An arginine flanked by acidic side chains stands out on a β-sheet of the target, a DUF3168 domain-containing protein from unclassified Massilia. A 94-residue minibinder lays its second helix across this patch and pairs its fourth strand with the sheet's edge. All structures and binding effects here come from computation, not measurement.

Target sequence: MTILAAFLALVDPIMDGRAYRGVAPDGVQAPYAVFARVASVPGVTLDENGGADNESETRIQLDIYGAAGDVDARAAAVRSALKTWHISNVIQLELDSYESEVKLHRTMLDIATIHQ

Starting binder: SELDEEPYLTLRAEARSAKGEPIPIRVRASEERMEDLEELVEELKERPLSEEEVVELARRWAEKLRRRGKGPFEMEIRVGENMTIRMAGPKRKR

In silico complex, binder last:
Amino acid sequence: MTILAAFLALVDPIMDGRAYRGVAPDGVQAPYAVFARVASVPGVTLDENGGADNESETRIQLDIYGAAGDVDARAAAVRSALKTWHISNVIQLELDSYESEVKLHRTMLDIATIHQ
Amino acid sequence: SELDEEPYLTLRAEARSAKGEPIPIRVRASEERMEDLEELVEELKERPLSEEEVVELARRWAEKLRRRGKGPFEMEIRVGENMTIRMAGPKRKR
Repeated sequence: MTILAAFLALVDPIMDGRAYRGVAPDGVQAPYAVFARVASVPGVTLDENGGADNESETRIQLDIYGAAGDVDARAAAVRSALKTWHISNVIQLELDSYESEVKLHRTMLDIATIHQ
Repeated sequence: SELDEEPYLTLRAEARSAKGEPIPIRVRASEERMEDLEELVEELKERPLSEEEVVELARRWAEKLRRRGKGPFEMEIRVGENMTIRMAGPKRKR
């Protein structure tokens, strides 16, 4: 199972089946989430695993859209799920915004995962 | 917050966006971590940045701070009226 498939399995139940890789369907009802792998910072070297090449790092951006209360509740649930997830992870940054073009609140989580 | 378990310092600063709006910055961090965070704050203040540029700078620094693995910190950057960026680390594992 890929890291993104495992991430979807974690988040999709929290989003009542409205978690999407890459782009959400047209007309999807809020709250919903979109996630994707994003590039890591160039020039920052991952620790080597003592010569073993069995671990990878994947940086995931998760965006949760909806009414403010819905977004806050779903983001809290995601943070809680990540604390007990079997895949090592760190939420490196959180961003809250109001997206006026779609009139939805947004929380973005920037998540580093370390996996095999 | 992991800061509750050791002494910390505070820093408040203000950068300016490309639109001329203030970007308030609040930091709580261990002394060891504060040197890195002061560098980040100086990059935010070096020139006016668009909202997108502030987000990208914050995202780069979030990864750098995680990888450097120094003491705990909390940081908040307010960008305009509708955006707030928060960073923290290291997180205590159970």

That arginine, target Arg59, lies near target Glu57 and Asp110, with Leu93 and Leu95 forming a hydrophobic ridge alongside. The binder has an Arg59 of its own. Replacements always refer to the binder, and each step modifies the current lead, initially the starting design.

## Step 1: positions 59 and 85

The replacements are p.Arg59Ala and p.Ile85Leu. Binder Arg59, on helix 2, forms a salt bridge with target Asp110, hydrogen-bonds to Gln61 and rests against Leu93 and Met108. Binder Ile85, on strand 4, covers target Leu93 and Leu95.

For this variant, we'd expect binding to be far weaker than the current lead's. No reliable complex emerges. Losing the arginine's contacts is a plausible cause, although the leucine may contribute.

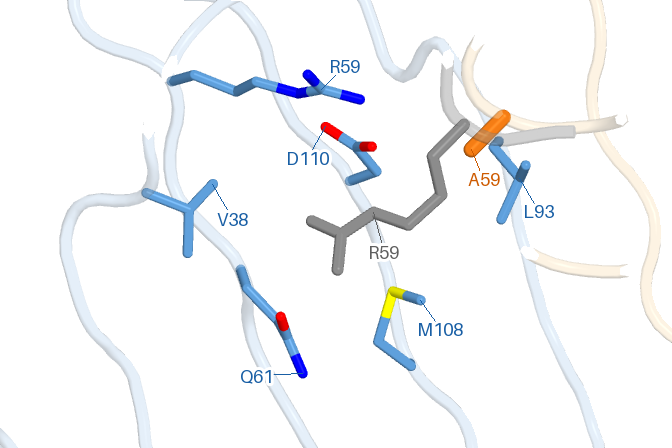
Replacement p.Arg59Ala overlaid on the earlier pose near target Gln61, Leu93 and Asp110, with the old side chain gray, the new orange and target residues blue. In every panel, a dashed line is a polar contact in that particular model; some don't hold up in repeat predictions, and the text doesn't count them.

## Step 2: positions 63 and 66

Helix 2 receives p.Glu63Arg and p.Arg66Ser. Glu63 pairs with target Arg59 and hydrogen-bonds to the Val41 backbone. Binder Arg66 pairs with target Glu57 and contacts Val90, Gln92 and Ala112.

Relative to the current lead, predicted binding deteriorates sharply. Arg63 hydrogen-bonds to target Ser40 but sits against target Arg59, while Ser66 only grazes target Gln92. Charge repulsion and the missing salt bridges probably both matter.

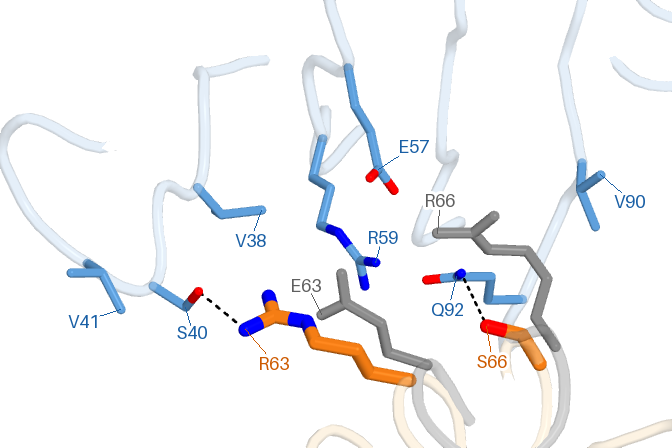
Replacements p.Glu63Arg and p.Arg66Ser near target Ser40, Glu57, Arg59 and Gln92.

## Step 3: positions 61 and 63

Here p.Trp61Phe accompanies p.Glu63Arg. Trp61, on helix 2, makes no lasting target contact, whereas Glu63 pairs with target Arg59.

With the current lead as the baseline, the pair greatly lowers predicted affinity. The binder cannot be placed with confidence. Charge reversal may be responsible, or the smaller ring may unsettle the binder's fold.

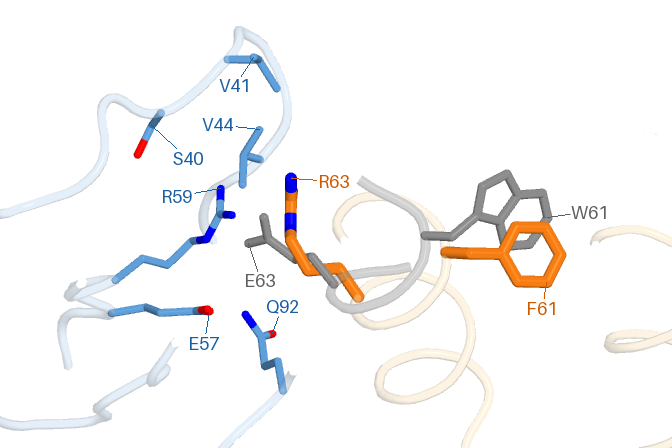
Replacements p.Glu63Arg and p.Trp61Phe with target Val41, Glu57 and Arg59.

## Step 4: positions 84 and 86

Strand 4 takes p.Thr84Asn and p.Arg86Asn. Thr84 and Arg86 make backbone hydrogen bonds with target Asp96 and Glu94, respectively, and the arginine forms salt bridges with both.

In modelled binding, the current lead holds a large advantage. The variant has no dependable pose. Asparagine is uncharged and a poor strand former, so both charge attraction and strand pairing may suffer.

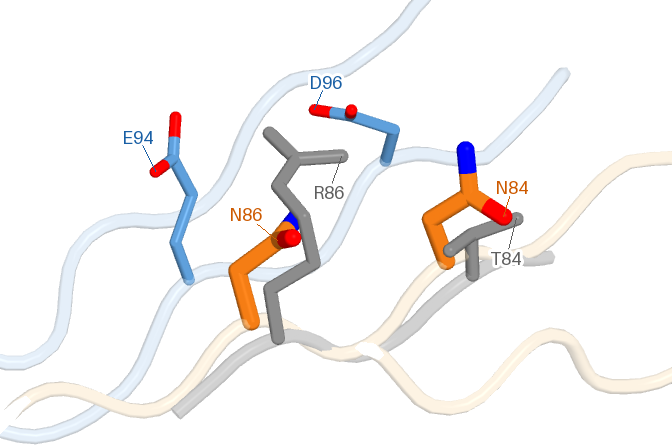
Replacements p.Arg86Asn and p.Thr84Asn with target Glu94 and Asp96.

## Step 5: positions 14 and 62

This step combines p.Glu14Leu and p.Ala62Val. Glu14, on strand 1, has no persistent target partner; Ala62, on helix 2, nestles against target Gln92 and Leu93.

We'd expect this variant to bind much more weakly than the current lead. Leu14 stays out of contact, Val62 keeps only target Gln92, and binder Arg59 and Arg66 lose target Met108 and Val90, respectively. Branched valine may wedge the helix away.

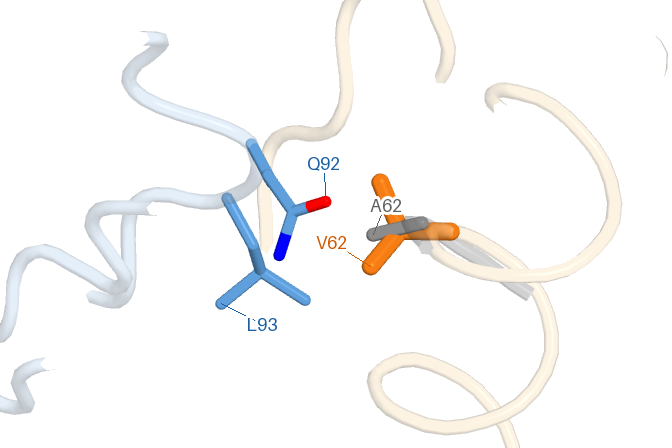
Replacement p.Ala62Val beside target Gln92 and Leu93.

## Step 6: positions 24 and 89

The replacements are p.Pro24Ile on strand 2 and p.Gly89Leu on strand 4. Neither original residue steadily touches the target.

Relative to the current lead, predicted binding improves, and both are carried forward. Leu89 brushes target Val90, while binder Asn82 stops packing against target Tyr98. These contacts hardly explain the gain; replacing proline and glycine, both poorly suited to strands, may steady the binder's sheet.

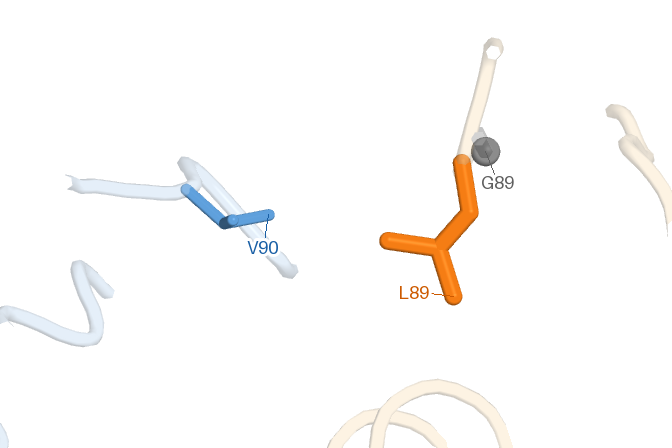
Replacement p.Gly89Leu beside target Val90.

## Step 7: positions 55 and 62

Helix 2 takes p.Val55Met and p.Ala62Leu. Val55 rests on target Leu95, and Ala62 on target Gln92 and Leu93.

Against the current lead, the pair lowers computed affinity substantially. Met55 shifts to target Leu93 and Leu62 retains both partners, but binder Arg59 loses target Leu93 and binder Arg66 approaches the like-charged target Arg59. Extra bulk again seems to displace the helix.

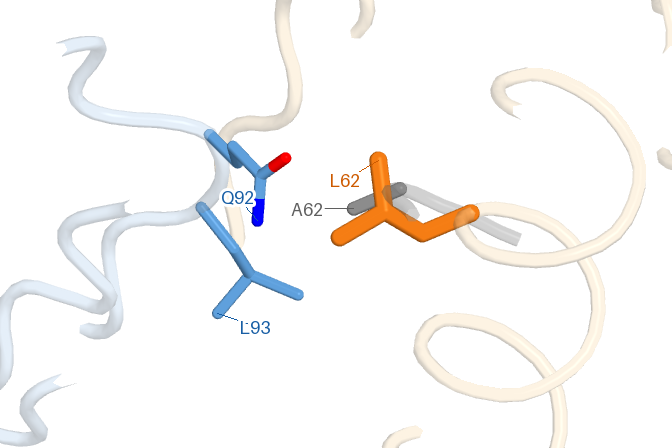
Replacement p.Ala62Leu beside target Gln92 and Leu93.

## Step 8: positions 59 and 87

Here p.Arg59Gly accompanies p.Met87Ile. Binder Arg59 reaches target Gln61, Leu93, Met108 and Asp110; Met87, on strand 4, also lies against target Leu93.

The predicted binding advantage goes decisively to the current lead. Ile87 preserves its contact, but Gly59 scarcely reaches the target. Glycine probably leaves the arginine's niche empty and may loosen the helix, though the isoleucine's share is unknown.

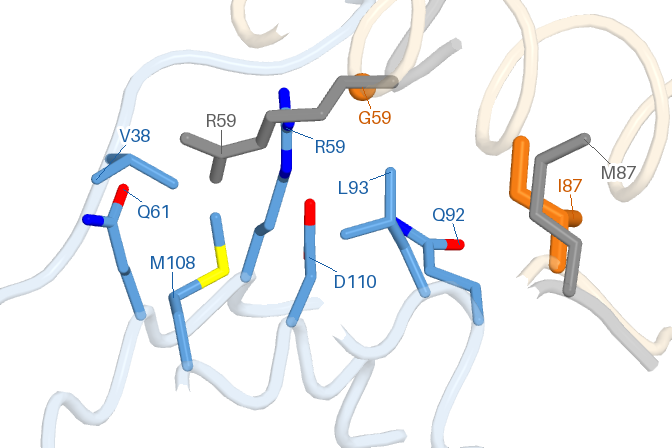
Replacements p.Arg59Gly and p.Met87Ile near target Leu93, Met108 and Asp110.

## Step 9: positions 59 and 63

The replacements p.Arg59Asp and p.Glu63Val alter the salt-bridge partners of target Asp110 and Arg59, respectively.

For this variant, we'd expect binding far below the current lead's. No convincing pose is found. Neither new side chain can reproduce the original charge pair, and aspartate may repel target Asp110.

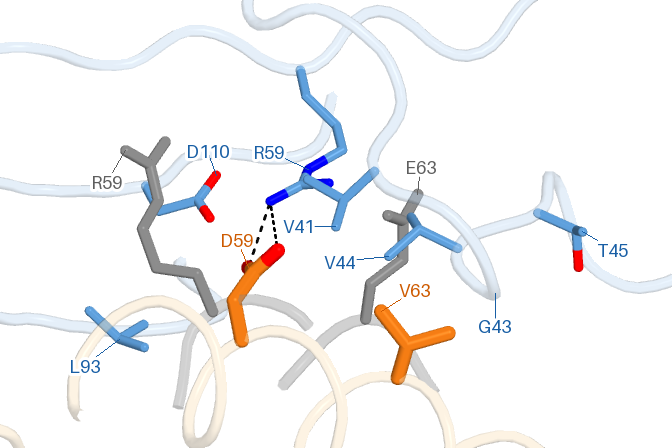
Replacements p.Arg59Asp and p.Glu63Val with target Val41, Arg59 and Asp110.

## Step 10: positions 89 and 94

This step combines p.Leu89Gln and p.Arg94Asn. Leu89 lightly touches target Val90, and the binder's terminal Arg94 has no stable target contact.

Relative to the current lead, predicted binding persists essentially unchanged, and neither replacement is kept. Neither new residue engages the target, suggesting that the leucine's glancing contact contributes little.

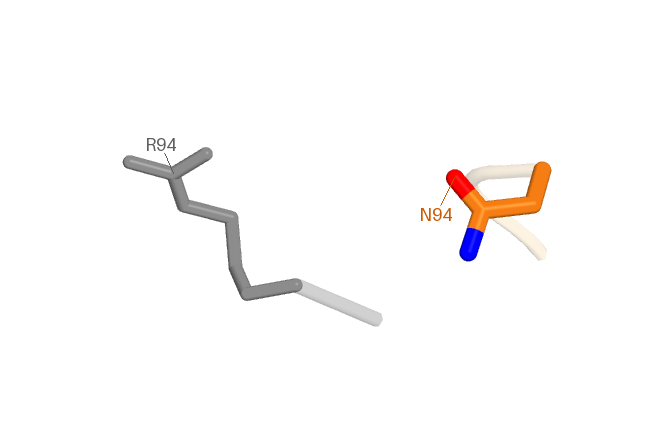
Replacement p.Arg94Asn, with the old binder overlaid on the new pose and no target residue near enough to draw.

## Step 11: positions 59 and 84

The replacements are p.Arg59Glu and p.Thr84Leu. Binder Arg59 pairs with target Asp110, and Thr84 bonds to target Asp96 through the backbone.

With the current lead as the baseline, modelled affinity falls steeply. Leu84 maintains the backbone bond. Glu59 still touches target Leu93 but brings negative charge beside Asp110, making it the likelier cause.

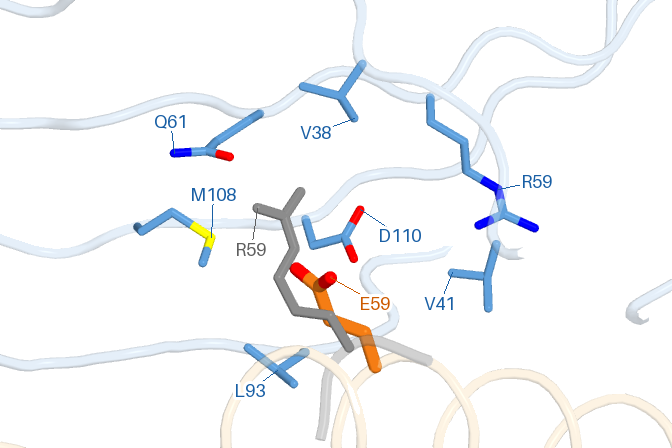
Replacement p.Arg59Glu near target Gln61, Leu93 and Asp110.

## Step 12: positions 63 and 89

Here p.Glu63Arg accompanies p.Leu89Tyr. Glu63 engages target Ser40, Val41 and Arg59, while Leu89 skims target Val90.

Between variant and current lead, computed binding strongly favors the lead. Tyr89 makes no lasting contact. Arg63 finds a salt bridge with target Glu57 yet remains near target Arg59, and binder Arg59 loses target Leu93 and Met108. New charge pairs, including binder Arg67 with target Glu48, apparently cannot compensate.

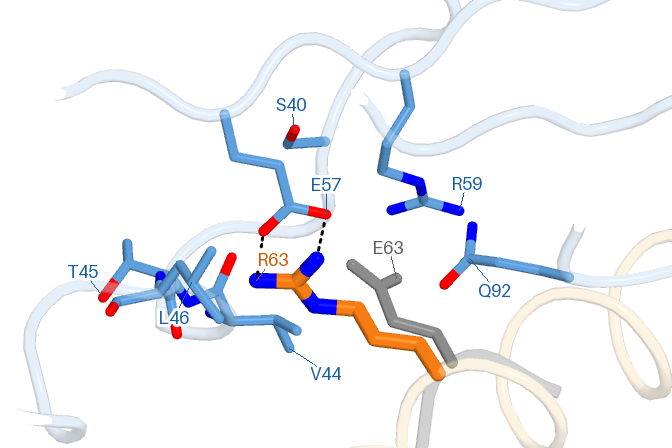
Replacement p.Glu63Arg near target Val44, Glu57 and Arg59.

## Step 13: positions 87 and 94

This step pairs p.Met87Phe with p.Arg94Lys. Met87 leans on target Leu93; binder Arg94 has no regular partner.

We'd expect much weaker binding than the current lead's. Lys94 remains free, and Phe87 touches target Leu93, but binder Arg59 loses that leucine and target Met108. The rigid ring may disturb packing that flexible methionine accommodates.

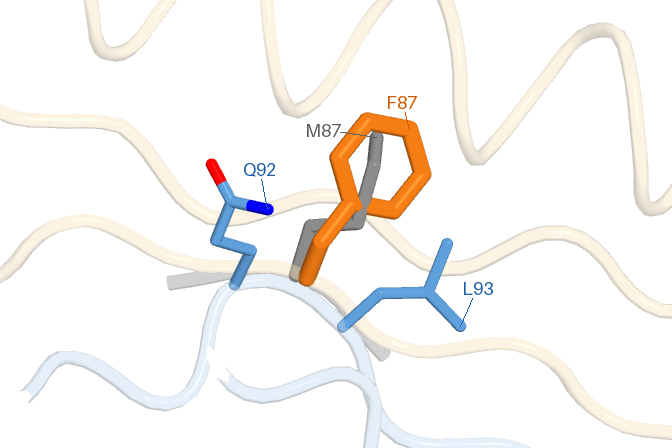
Replacement p.Met87Phe beside target Gln92 and Leu93.

## Step 14: positions 62 and 63

Helix 2 receives p.Ala62Val and p.Glu63Arg. Ala62 meets target Gln92 and Leu93, and Glu63 complements target Arg59.

Relative to the current lead, modelled binding deteriorates severely. Val62 loses target Leu93, Arg63 faces the positive target Arg59, and binder Arg59 sheds its hydrophobic contacts. Crowding and repulsion probably act together.

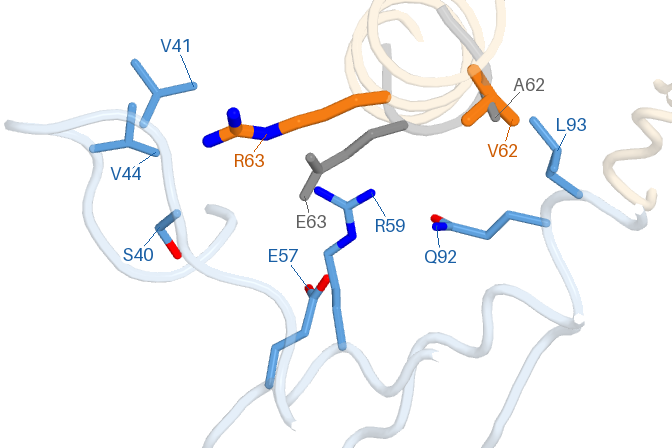
Replacements p.Glu63Arg and p.Ala62Val near target Arg59, Gln92 and Leu93.

## Step 15: positions 64 and 88

The replacements are p.Lys64Leu and p.Ala88Asn. Lys64, on helix 2, lacks a consistent target contact; Ala88, on strand 4, just reaches target Ile91.

With the current lead as the baseline, the pair raises predicted affinity, and both are carried forward. Leu64 grazes target Val41 and Val44, while Asn88 keeps alanine's marginal contact. Leucine may suit this nonpolar loop better than lysine, but such faint contacts leave the cause uncertain.

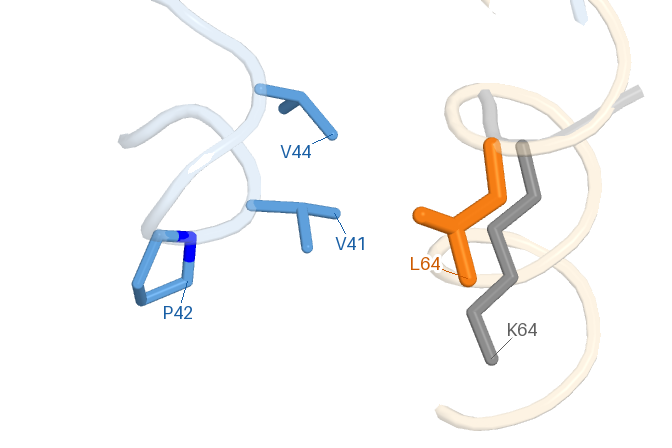
Replacement p.Lys64Leu near target Val41, Pro42 and Val44.

## Step 16: positions 66 and 67

Helix 2 takes p.Arg66Trp and p.Arg67Met. Both arginines form salt bridges with target Glu57; the first also contacts target Val90, Gln92 and Ala112, and the second target Val44.

In predicted binding, the advantage goes to the current lead. Trp66 lies on target Val90 and Gln92, and Met67 on target Val44, Leu46 and Glu57. This packing seemingly cannot offset the lost salt bridges and the reduced contacts of binder Arg59.

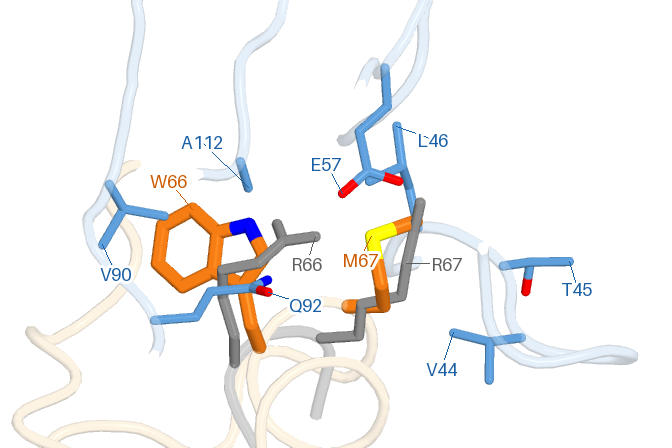
Replacements p.Arg66Trp and p.Arg67Met near target Val44, Glu57, Val90 and Gln92.

## Step 17: positions 5 and 60

Here p.Glu5Gly accompanies p.Arg60His. Glu5, in a binder loop, has no steady partner on the target; Arg60, on helix 2, rests against target Val41.

For this variant, we'd expect stronger binding than the current lead's, and both replacements are kept. His60 retains the valine contact and Gly5 makes none, so their contacts do not explain the gain. Less charge repulsion within the arginine-rich helix is one possibility.

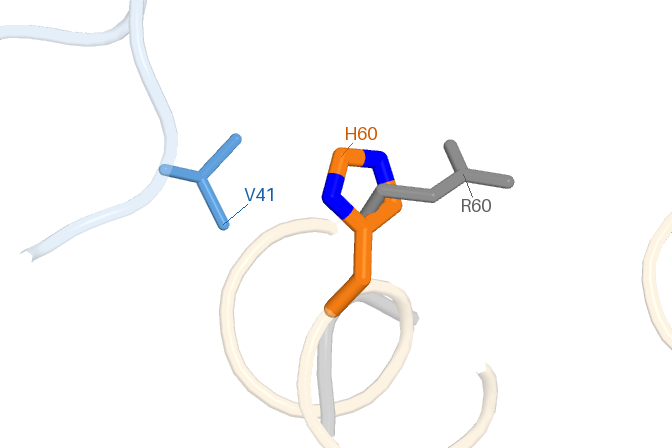
Replacement p.Arg60His beside target Val41.

## The resulting design

The best design overall comes from step 17 and is predicted to bind far better than the start. It carries p.Glu5Gly, p.Pro24Ile, p.Arg60His, p.Lys64Leu, p.Ala88Asn and p.Gly89Leu.

Final binder: SELDGEPYLTLRAEARSAKGEPIIIRVRASEERMEDLEELVEELKERPLSEEEVVELARHWAELLRRRGKGPFEMEIRVGENMTIRMNLPKRKR

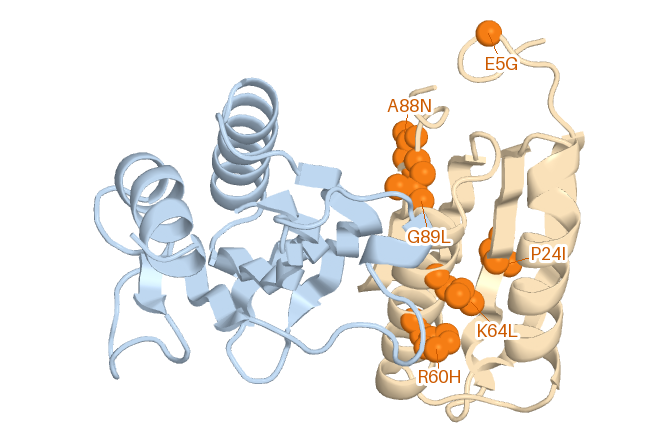
The final complex, with the target pale blue, the binder pale orange and side chains that differ from the start as orange spheres.

## What the predictions favor

Because replacements come in pairs, individual preferences remain inferences. The predictions favor a helix that complements the target's charges: arginine at binder position 59 for target Asp110, glutamate at 63 for target Arg59, and arginines at 66 and 67 for target Glu57. A small residue at binder position 62 appears to let that helix sit close.

Alongside, they favor a binder strand whose positions 82, 84 and 86 pair with the target's edge, with Arg86 facing its acidic side chains. Binder Val55, Met83, Ile85 and Met87 supply nonpolar cover for target Leu93 and Leu95.

Predicted gains arise around this core, with strand-compatible residues at binder positions 24 and 89 and less positive charge at 60 and 64. The changes to avoid are removing or reversing the paired charges, adding bulk at binder positions 62 or 87, and placing poor strand formers at 84 and 86.